# Tuning a minibinder against a NifU-type protein

The target is the NIF system FeS cluster assembly NifU N-terminal domain-containing protein from Candidatus Lloydbacteria, or possibly one domain of it.

Target sequence: MDPLYQEHILEHYRHPHNRGRLEDFDVKHKGVNVSCGDDLTLYLKWGLPAEGSAQERGTVLKDIAFEGFGCAISQSGASMLSDKVKGMTKEAIRVFEPADMYALYGTTISPAREKCALLALHTLKEALGK

Starting minibinder, 72 residues: GVSSAEADRYIREAERYVDRLRRLPKASAALMREVFRFLFLAHEVVRESGDDEATERFDRTELEIERVFAAN

Predicted starting complex, target first:
């Protein structure tokens, strides 16, 4: 059965974090899942850490937003991923792997839903190349 | 605001999508984009109605759409 009965997944689907647009963004990038009609647009804003430590890791993902329409797995994934990666460097995001994405769901994702589950991560990694 | 009758119309449209999807051996990407956009709007409309029974009906129908989609 589908993991949509997991309470945190439904919460992120029904009340997504960071859904919307950023007016002041550095990168806007759209990912699509051609096999199932999902789409996702990410808005990324890079900057220095909010705490003002100039000697820390340098530039981080200061803000992120997403919009688009898709299945509950892709939408909840975008919500959870956006929370997770806010404040990370590009380097840290680049080493974020599918296994880390599945850990955010905290439950088994069927092979049929794998493309939905990874859409946000793939879109984010593509956006890093912009 | 949104009345219970307006919420009911959205729920009935969602039920028609369930029937449509069940009759197709495989829903096209274009159809699924239409469905996902509709579900986003319907979710907002049904919740705005404040009708708890309508919300439960919509939630069940939405999960059925997701089930049919996952089976494709």
């Amino acid at each position: 059965m589908d993991p949509l009965y997991q309470e945190h997944i439904l919460e992120h689907y029904r009340h997504p974090h960071n859904r919307g647009r950023l007016e002041d963004f550095d990168v806007k990038h759209k990912g699509v899942n051609v096999s199932c009609g999902d789409d996702l647009t990410l808005y990324l804003k890079w900057g220095l850490p909010a705490e003002g430590s100039a000697q820390e890791r340098g530039t981080v993902l200061k803000d992120i937003a997403f919009e688009g329409f898709g299945c509950a797995i892709s939408q909840s994934g975008a919500s959870m991923l956006s929370d997770k990666v806010k404040g990370m460097t590009k380097e840290a995001i680049r080493v974020f792997e599918p296994a880390d994405m599945y850990a955010l769901y905290g439950t088994t994702i069927s092979p049929a839903r794998e493309k939905c589950a990874l859409l946000a991560l793939h879109t984010l990694k593509e956006a890093l190349g912009k | 605001g949104v009345s219970s009758a307006e919420a009911d119309r959205y729920i009935r449209e969602a039920e028609r999508y369930v029937d449509r999807l069940r009759r197709l051996p495989k829903a096209s990407a274009a159809l699924m984009r239409e469905v996902f956009r509709f579900l986003f709007l319907a979710h907002e409309v049904v919740r705005e109605s404040g009708d708890d029974e309508a919300t439960e009906r919509f939630d069940r129908t939405e999960l059925e759409i997701e089930r049919v989609f996952a089976a494709n």

The target's site combines helical residues (Tyr13, Arg14, Ala72, Arg113, Cys116), a short strand (Gly37 to Asp39) and loops bearing Cys36, Phe69 and Cys71. The binder faces it with helices 2 and 3. All structures and outcomes here are computed rather than measured, so real binding may differ.

Each mutant is built on the running best, initially the starting design.

## 1. A29P/F36H/F69L

Problem: Binder Ala29 grazes target Val34, while binder Phe36 rests on target Gly37 and Phe69 to Cys71. Binder Phe69 covers target Cys36, Cys71 and Cys116. Would A29P/F36H/F69L bind better or worse than the running best?

Solution: Worse, the prediction says, with no reliable pose. Proline may strain helix 2, or aromatic packing may suffer, but the effects cannot be separated.

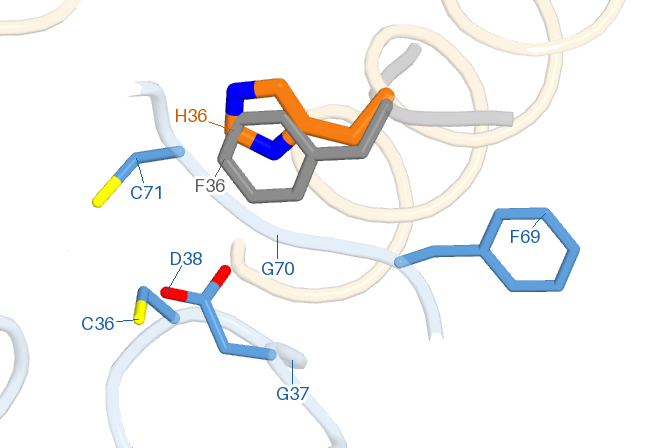
F36H near target Gly37, Phe69 and Cys71, with the old side chain gray, the new one orange and target residues blue. Here and below, any dashes link polar atoms that lie close in one sampled model; a bond that most other predictions lack is treated as absent in the text.

## 2. R33N/E62K

Problem: Binder Arg33 lies against target Gly37. Binder Glu62 hydrogen-bonds to target Tyr13 and forms a salt bridge with Arg14. What would you expect R33N/E62K to do to binding strength?

Solution: It is predicted to weaken it greatly, and the binder's placement becomes uncertain. Lysine may repel target Arg14, though R33N could contribute.

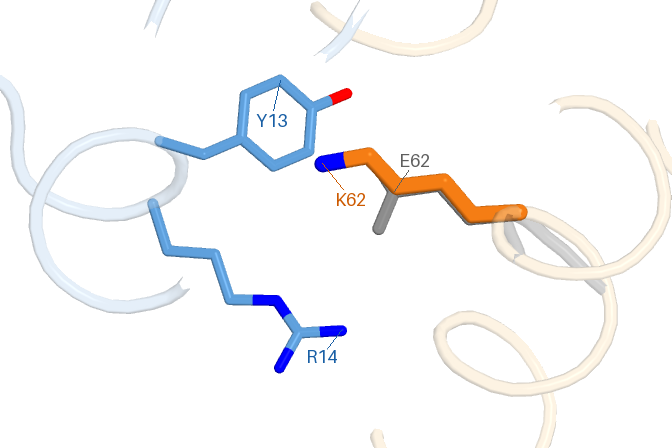
E62K near target Tyr13 and Arg14, overlaid on the earlier pose.

## 3. F36L/F40R

Problem: On helix 2, binder Phe36 and Phe40 both contact target Phe69, and Phe40 also meets target Arg19. How does F36L/F40R affect target engagement?

Solution: Modelled engagement is far weaker, without a dependable pose. Losing both rings and bringing a positive charge near target Arg19 are plausible causes.

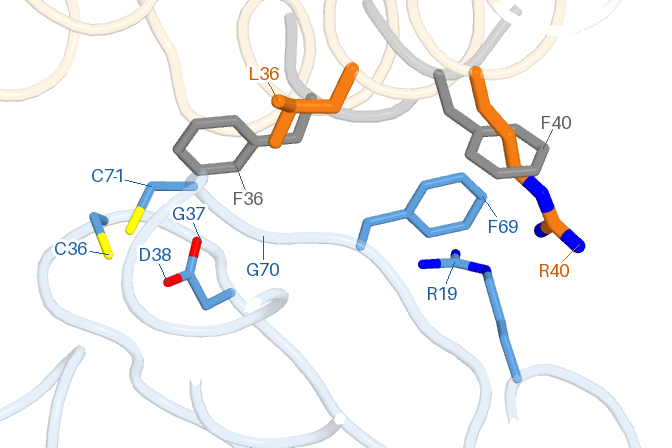
F36L/F40R near target Arg19, Gly37 and Phe69.

## 4. F69W

Problem: Binder Phe69, on helix 3, covers target Cys36, Cys71 and Cys116. Would F69W bind better or worse?

Solution: Neither; predicted binding is about the same, and the substitution is not kept. Tryptophan retains target Cys36 and Cys71 but loses Cys116, while binder His43 gains a hydrogen bond to the target's Arg14 backbone. These changes may cancel.

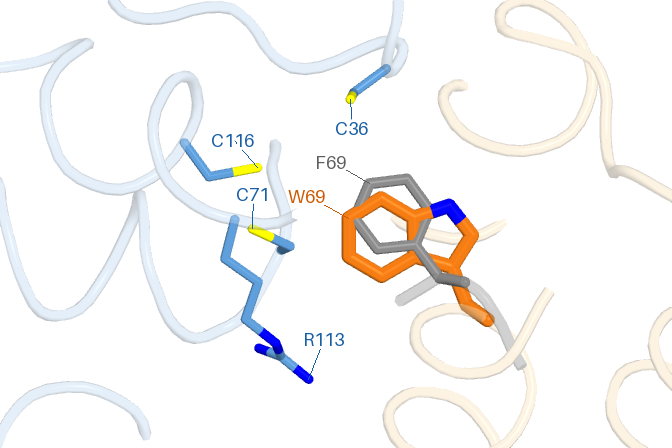
F69W beside target Cys36, Cys71 and Cys116.

## 5. E66I

Problem: Binder Glu66, on helix 3, touches target Leu4 and Cys71, hydrogen-bonds to the Ala72 backbone and pairs with Arg113. What, if anything, would E66I do to binding strength?

Solution: Computed binding weakens sharply, and no trustworthy pose emerges. Isoleucine's side chain cannot hydrogen-bond, which probably leaves the target backbone without a partner.

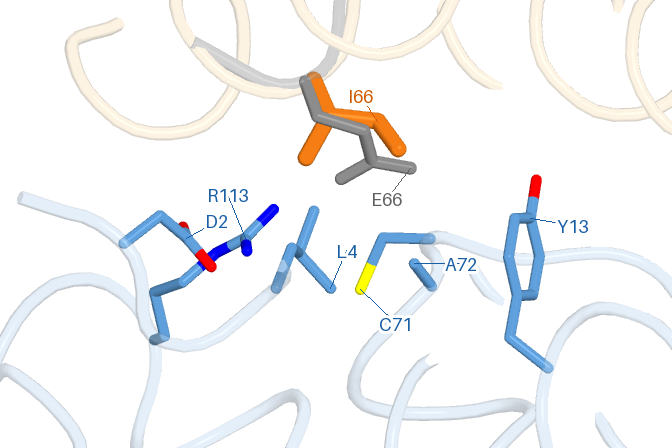
E66I near target Ala72 and Arg113, overlaid on the earlier pose.

## 6. F40W/L63W

Problem: Binder Phe40 sits against target Arg19 and Phe69, and binder Leu63 against target Leu4. What follows for engagement from F40W/L63W?

Solution: Much weaker engagement is expected, with the pose unresolved. Either tryptophan may be too bulky for its space.

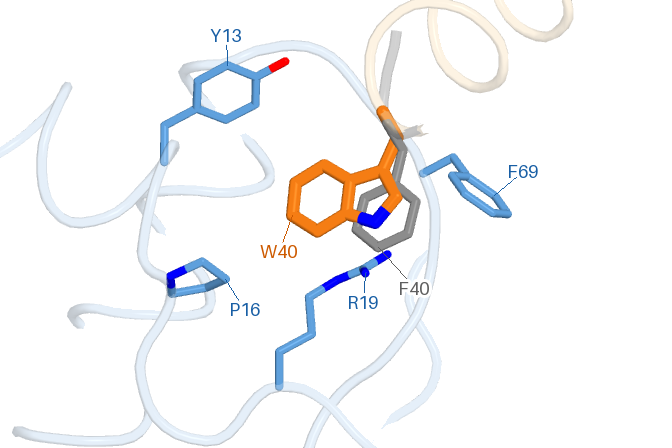
F40W near target Tyr13, Pro16, Arg19 and Phe69.

## 7. E62D/R67A

Problem: On helix 3, binder Glu62 engages target Tyr13 and Arg14, and binder Arg67 hydrogen-bonds to target Tyr5. Would E62D/R67A bind better or worse than the running best?

Solution: It is predicted to bind worse and cannot be placed reliably. Shorter side chains may lose polar contacts, but neither substitution is tested alone.

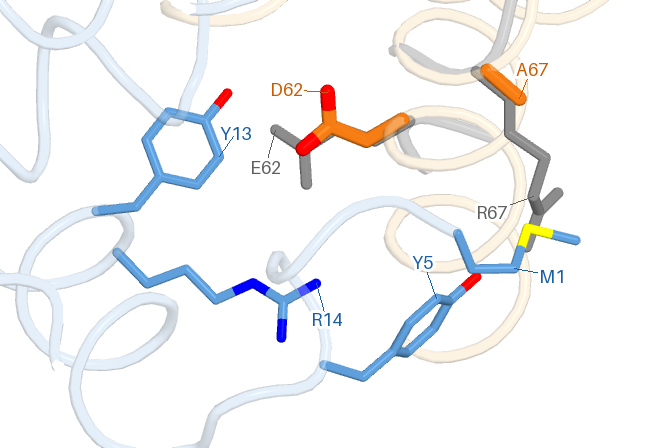
E62D/R67A near target Tyr5, Tyr13 and Arg14, overlaid on the earlier pose.

## 8. R33K/R37W/A70D

Problem: Binder Arg33 touches target Gly37, and binder Arg37 forms a salt bridge with target Asp39. Binder Ala70 just reaches target Asp2, Ala112 and Arg113. What should R33K/R37W/A70D do to binding strength?

Solution: Modelled binding falls steeply, leaving no credible pose. The missing salt bridge or the new charge at binder position 70 could be responsible.

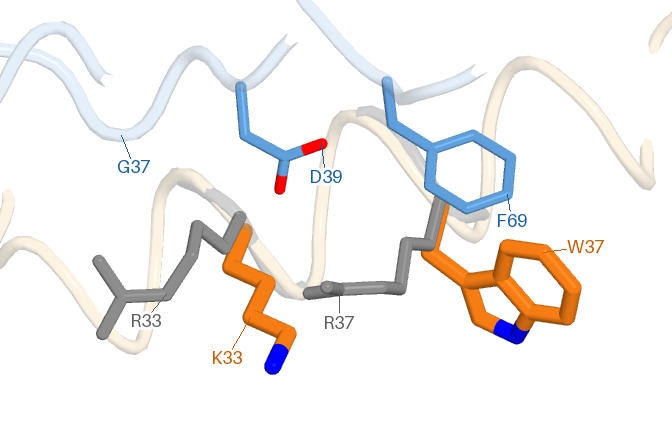
R33K/R37W near target Gly37, Asp39 and Phe69, overlaid on the earlier pose.

## 9. A70F

Problem: Binder Ala70, near the end of helix 3, only brushes target Asp2, Ala112 and Arg113. What is the consequence of A70F for engagement?

Solution: Predicted engagement is far stronger, and this mutant becomes the running best. The ring settles against target Cys71, Ala112, Arg113 and Cys116, while binder Phe69 gives up target Cys71. Phenylalanine probably fills a largely nonpolar space that alanine leaves empty.

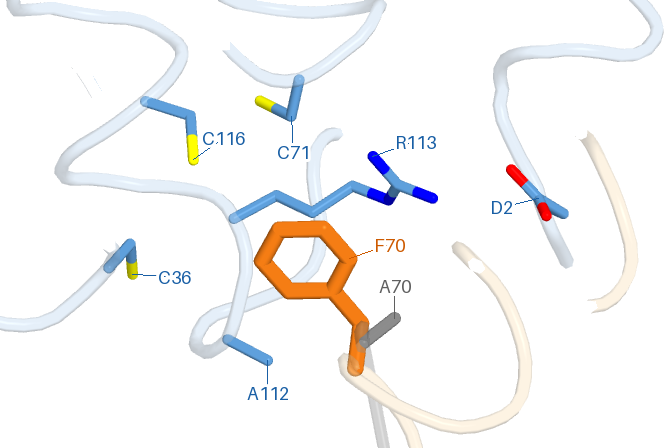
A70F among target Cys71, Ala112, Arg113 and Cys116.

## 10. E62D/E66Q

Problem: Binder Glu62 and Glu66 form salt bridges with target Arg14 and Arg113, respectively, and hydrogen-bond to target Tyr13 and Ala72. Would E62D/E66Q bind better or worse?

Solution: Better, by prediction, and both substitutions carry forward. The salt bridges go, but both hydrogen bonds survive. Binder Gln66 adds another to target Tyr13, and binder Phe70 reaches target Ile73. Hydrogen bonding seems to matter more here than negative charge.

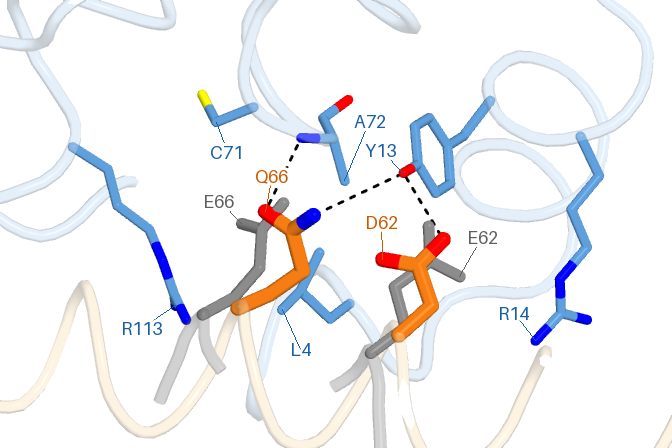
E62D/E66Q near target Tyr13, Arg14, Ala72 and Arg113.

## 11. L39F/F69Y

Problem: Binder Leu39 skims target Tyr13, and binder Phe69 rests on target Cys36. What would you expect L39F/F69Y to do to binding strength?

Solution: Computed binding is much weaker. Binder Phe39 finds no lasting contact, while binder Tyr69 meets target Cys71. New hydrogen bonds from the binder backbone to target Arg113 apparently fail to offset lost contacts with target Arg14, His15 and Ala112.

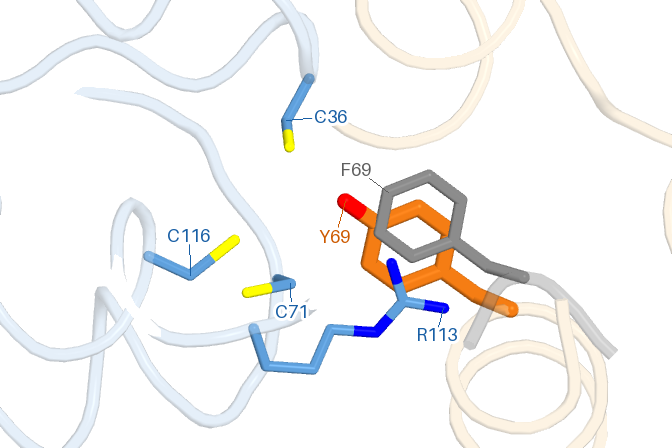
F69Y near target Cys36, Cys71 and Arg113.

## 12. L39F

Problem: Binder Leu39, on helix 2, has only a glancing contact with target Tyr13. How does L39F alone affect engagement?

Solution: Far weaker engagement is predicted, so L39F could account for the previous result. The ring makes no stable target contact. Again binder Arg47 loses its hydrogen bond to target His15, binder Asp59 its salt bridge with target Arg14, and binder Phe70 its contact with target Ala112. The extra bulk may disturb how the helices sit.

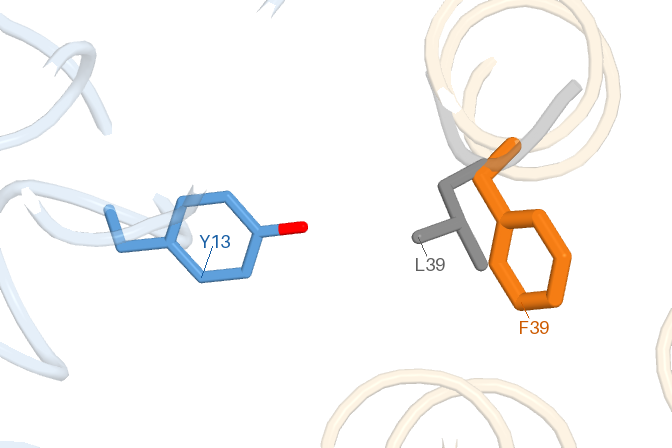
L39F beside target Tyr13.

## 13. R33W

Problem: Binder Arg33, on helix 2, lies over target Gly37. Would R33W bind better or worse than the running best?

Solution: Neither; modelled binding is about level, so arginine stays. Tryptophan adds contacts with target Asp39 and Phe69, including a hydrogen bond to the former. Losses elsewhere, at target Leu4 and Ile73, may offset them.

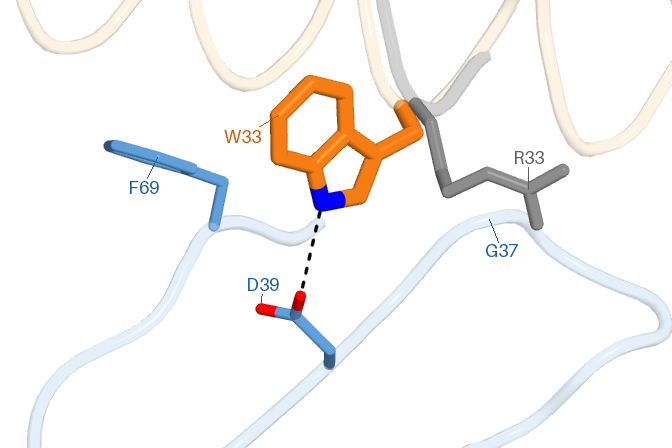
R33W near target Gly37, Asp39 and Phe69.

## 14. F36I/Q66M

Problem: Binder Phe36 covers target Gly37 and Phe69 to Cys71, and binder Gln66 hydrogen-bonds to target Tyr13 and Ala72. What might F36I/Q66M do to binding strength?

Solution: It is expected to weaken it severely, and no convincing pose remains. Branched isoleucine may fit the target glycines less well than a flat ring, and methionine is a poor hydrogen-bond partner. Either could explain the drop.

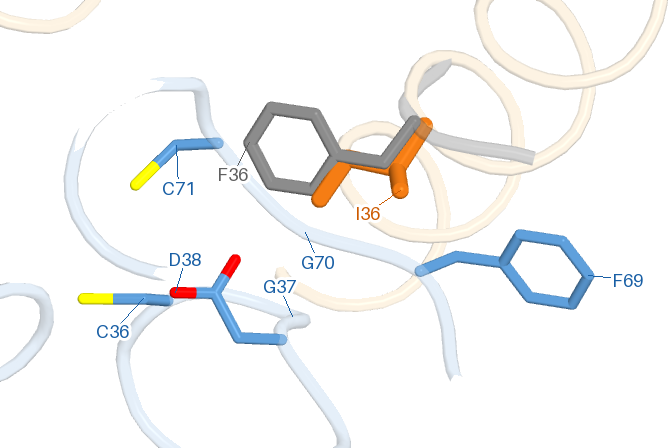
F36I near target Gly37, Phe69 and Gly70, overlaid on the earlier pose.

## 15. A29G/R33Q/D59E

Problem: Binder Ala29 grazes target Val34 to Gly37, binder Arg33 touches target Gly37, and binder Asp59 pairs with target Arg14. What does A29G/R33Q/D59E mean for engagement?

Solution: Predicted engagement is stronger, making this the running best. Binder Gln33 adds a hydrogen bond to target Asp39, and binder Leu63 gains target Tyr5. Binder Gly29 and Glu59 keep their predecessors' contacts. The added contacts may help, but no single substitution can take the credit.

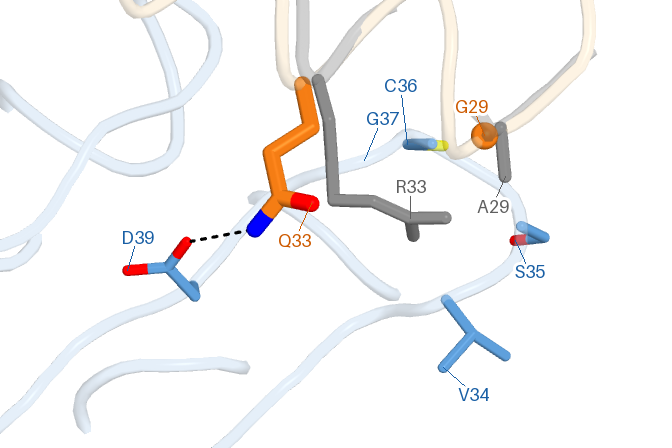
A29G/R33Q near target Val34, Gly37 and Asp39.

## 16. F70I

Problem: Binder Phe70 nestles against target Cys71, Arg113 and Cys116. Would F70I bind better or worse?

Solution: Far worse, in the prediction. The binder shifts, taking its Ile70 to target Met1, Gln6, Leu10 and Ile73. Helix 3 gains other contacts, but binder Gln33 loses target Asp39, and binder Phe36 loses target Gly37 and Phe69. The ring at position 70 probably anchors the whole pose.

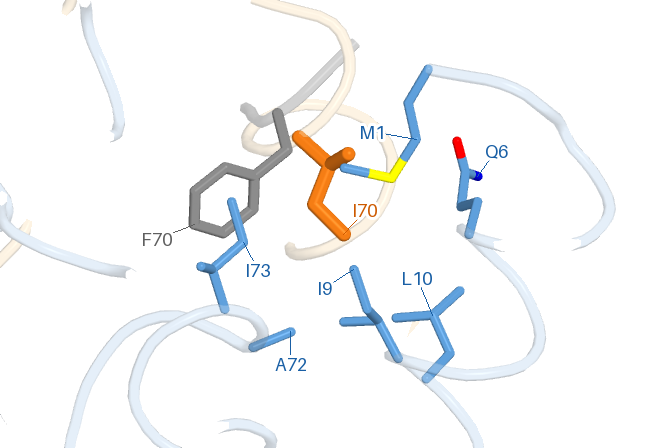
F70I near target Met1, Gln6, Leu10 and Ile73, with the old binder overlaid on the new pose.

## The resulting design

The overall best is mutant 15, which carries A29G/R33Q/D59E/E62D/E66Q/A70F. It is predicted to bind far better than the start, with a confidently modelled interface.

Final sequence: GVSSAEADRYIREAERYVDRLRRLPKASGALMQEVFRFLFLAHEVVRESGDDEATERFERTDLEIQRVFFAN

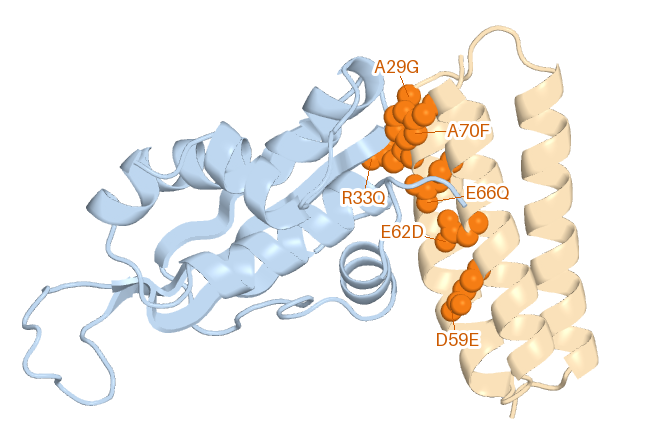
The final complex, with the target pale blue, the binder pale orange and side chains that differ from the start as orange spheres.

## What this target wants

The predictions favor phenylalanine at binder position 70, against target Cys71, Arg113 and Cys116, with phenylalanine or tryptophan beside it at 69. They also favor keeping binder Phe36 and Phe40 around target Phe69, although that evidence comes from combined substitutions.

Polar side chains complete the favored interface. Binder Asp62 and Gln66 hydrogen-bond to target Tyr13, with Gln66 also holding the target's Ala72 backbone. Binder Gln33 reaches target Asp39, and an acid at binder position 59 pairs with target Arg14.

In the binder, the predictions argue against isoleucine at 66 or 70 and phenylalanine at 39. Less certainly, they disfavor positive charge at 40 or 62, where it would face the target's arginines.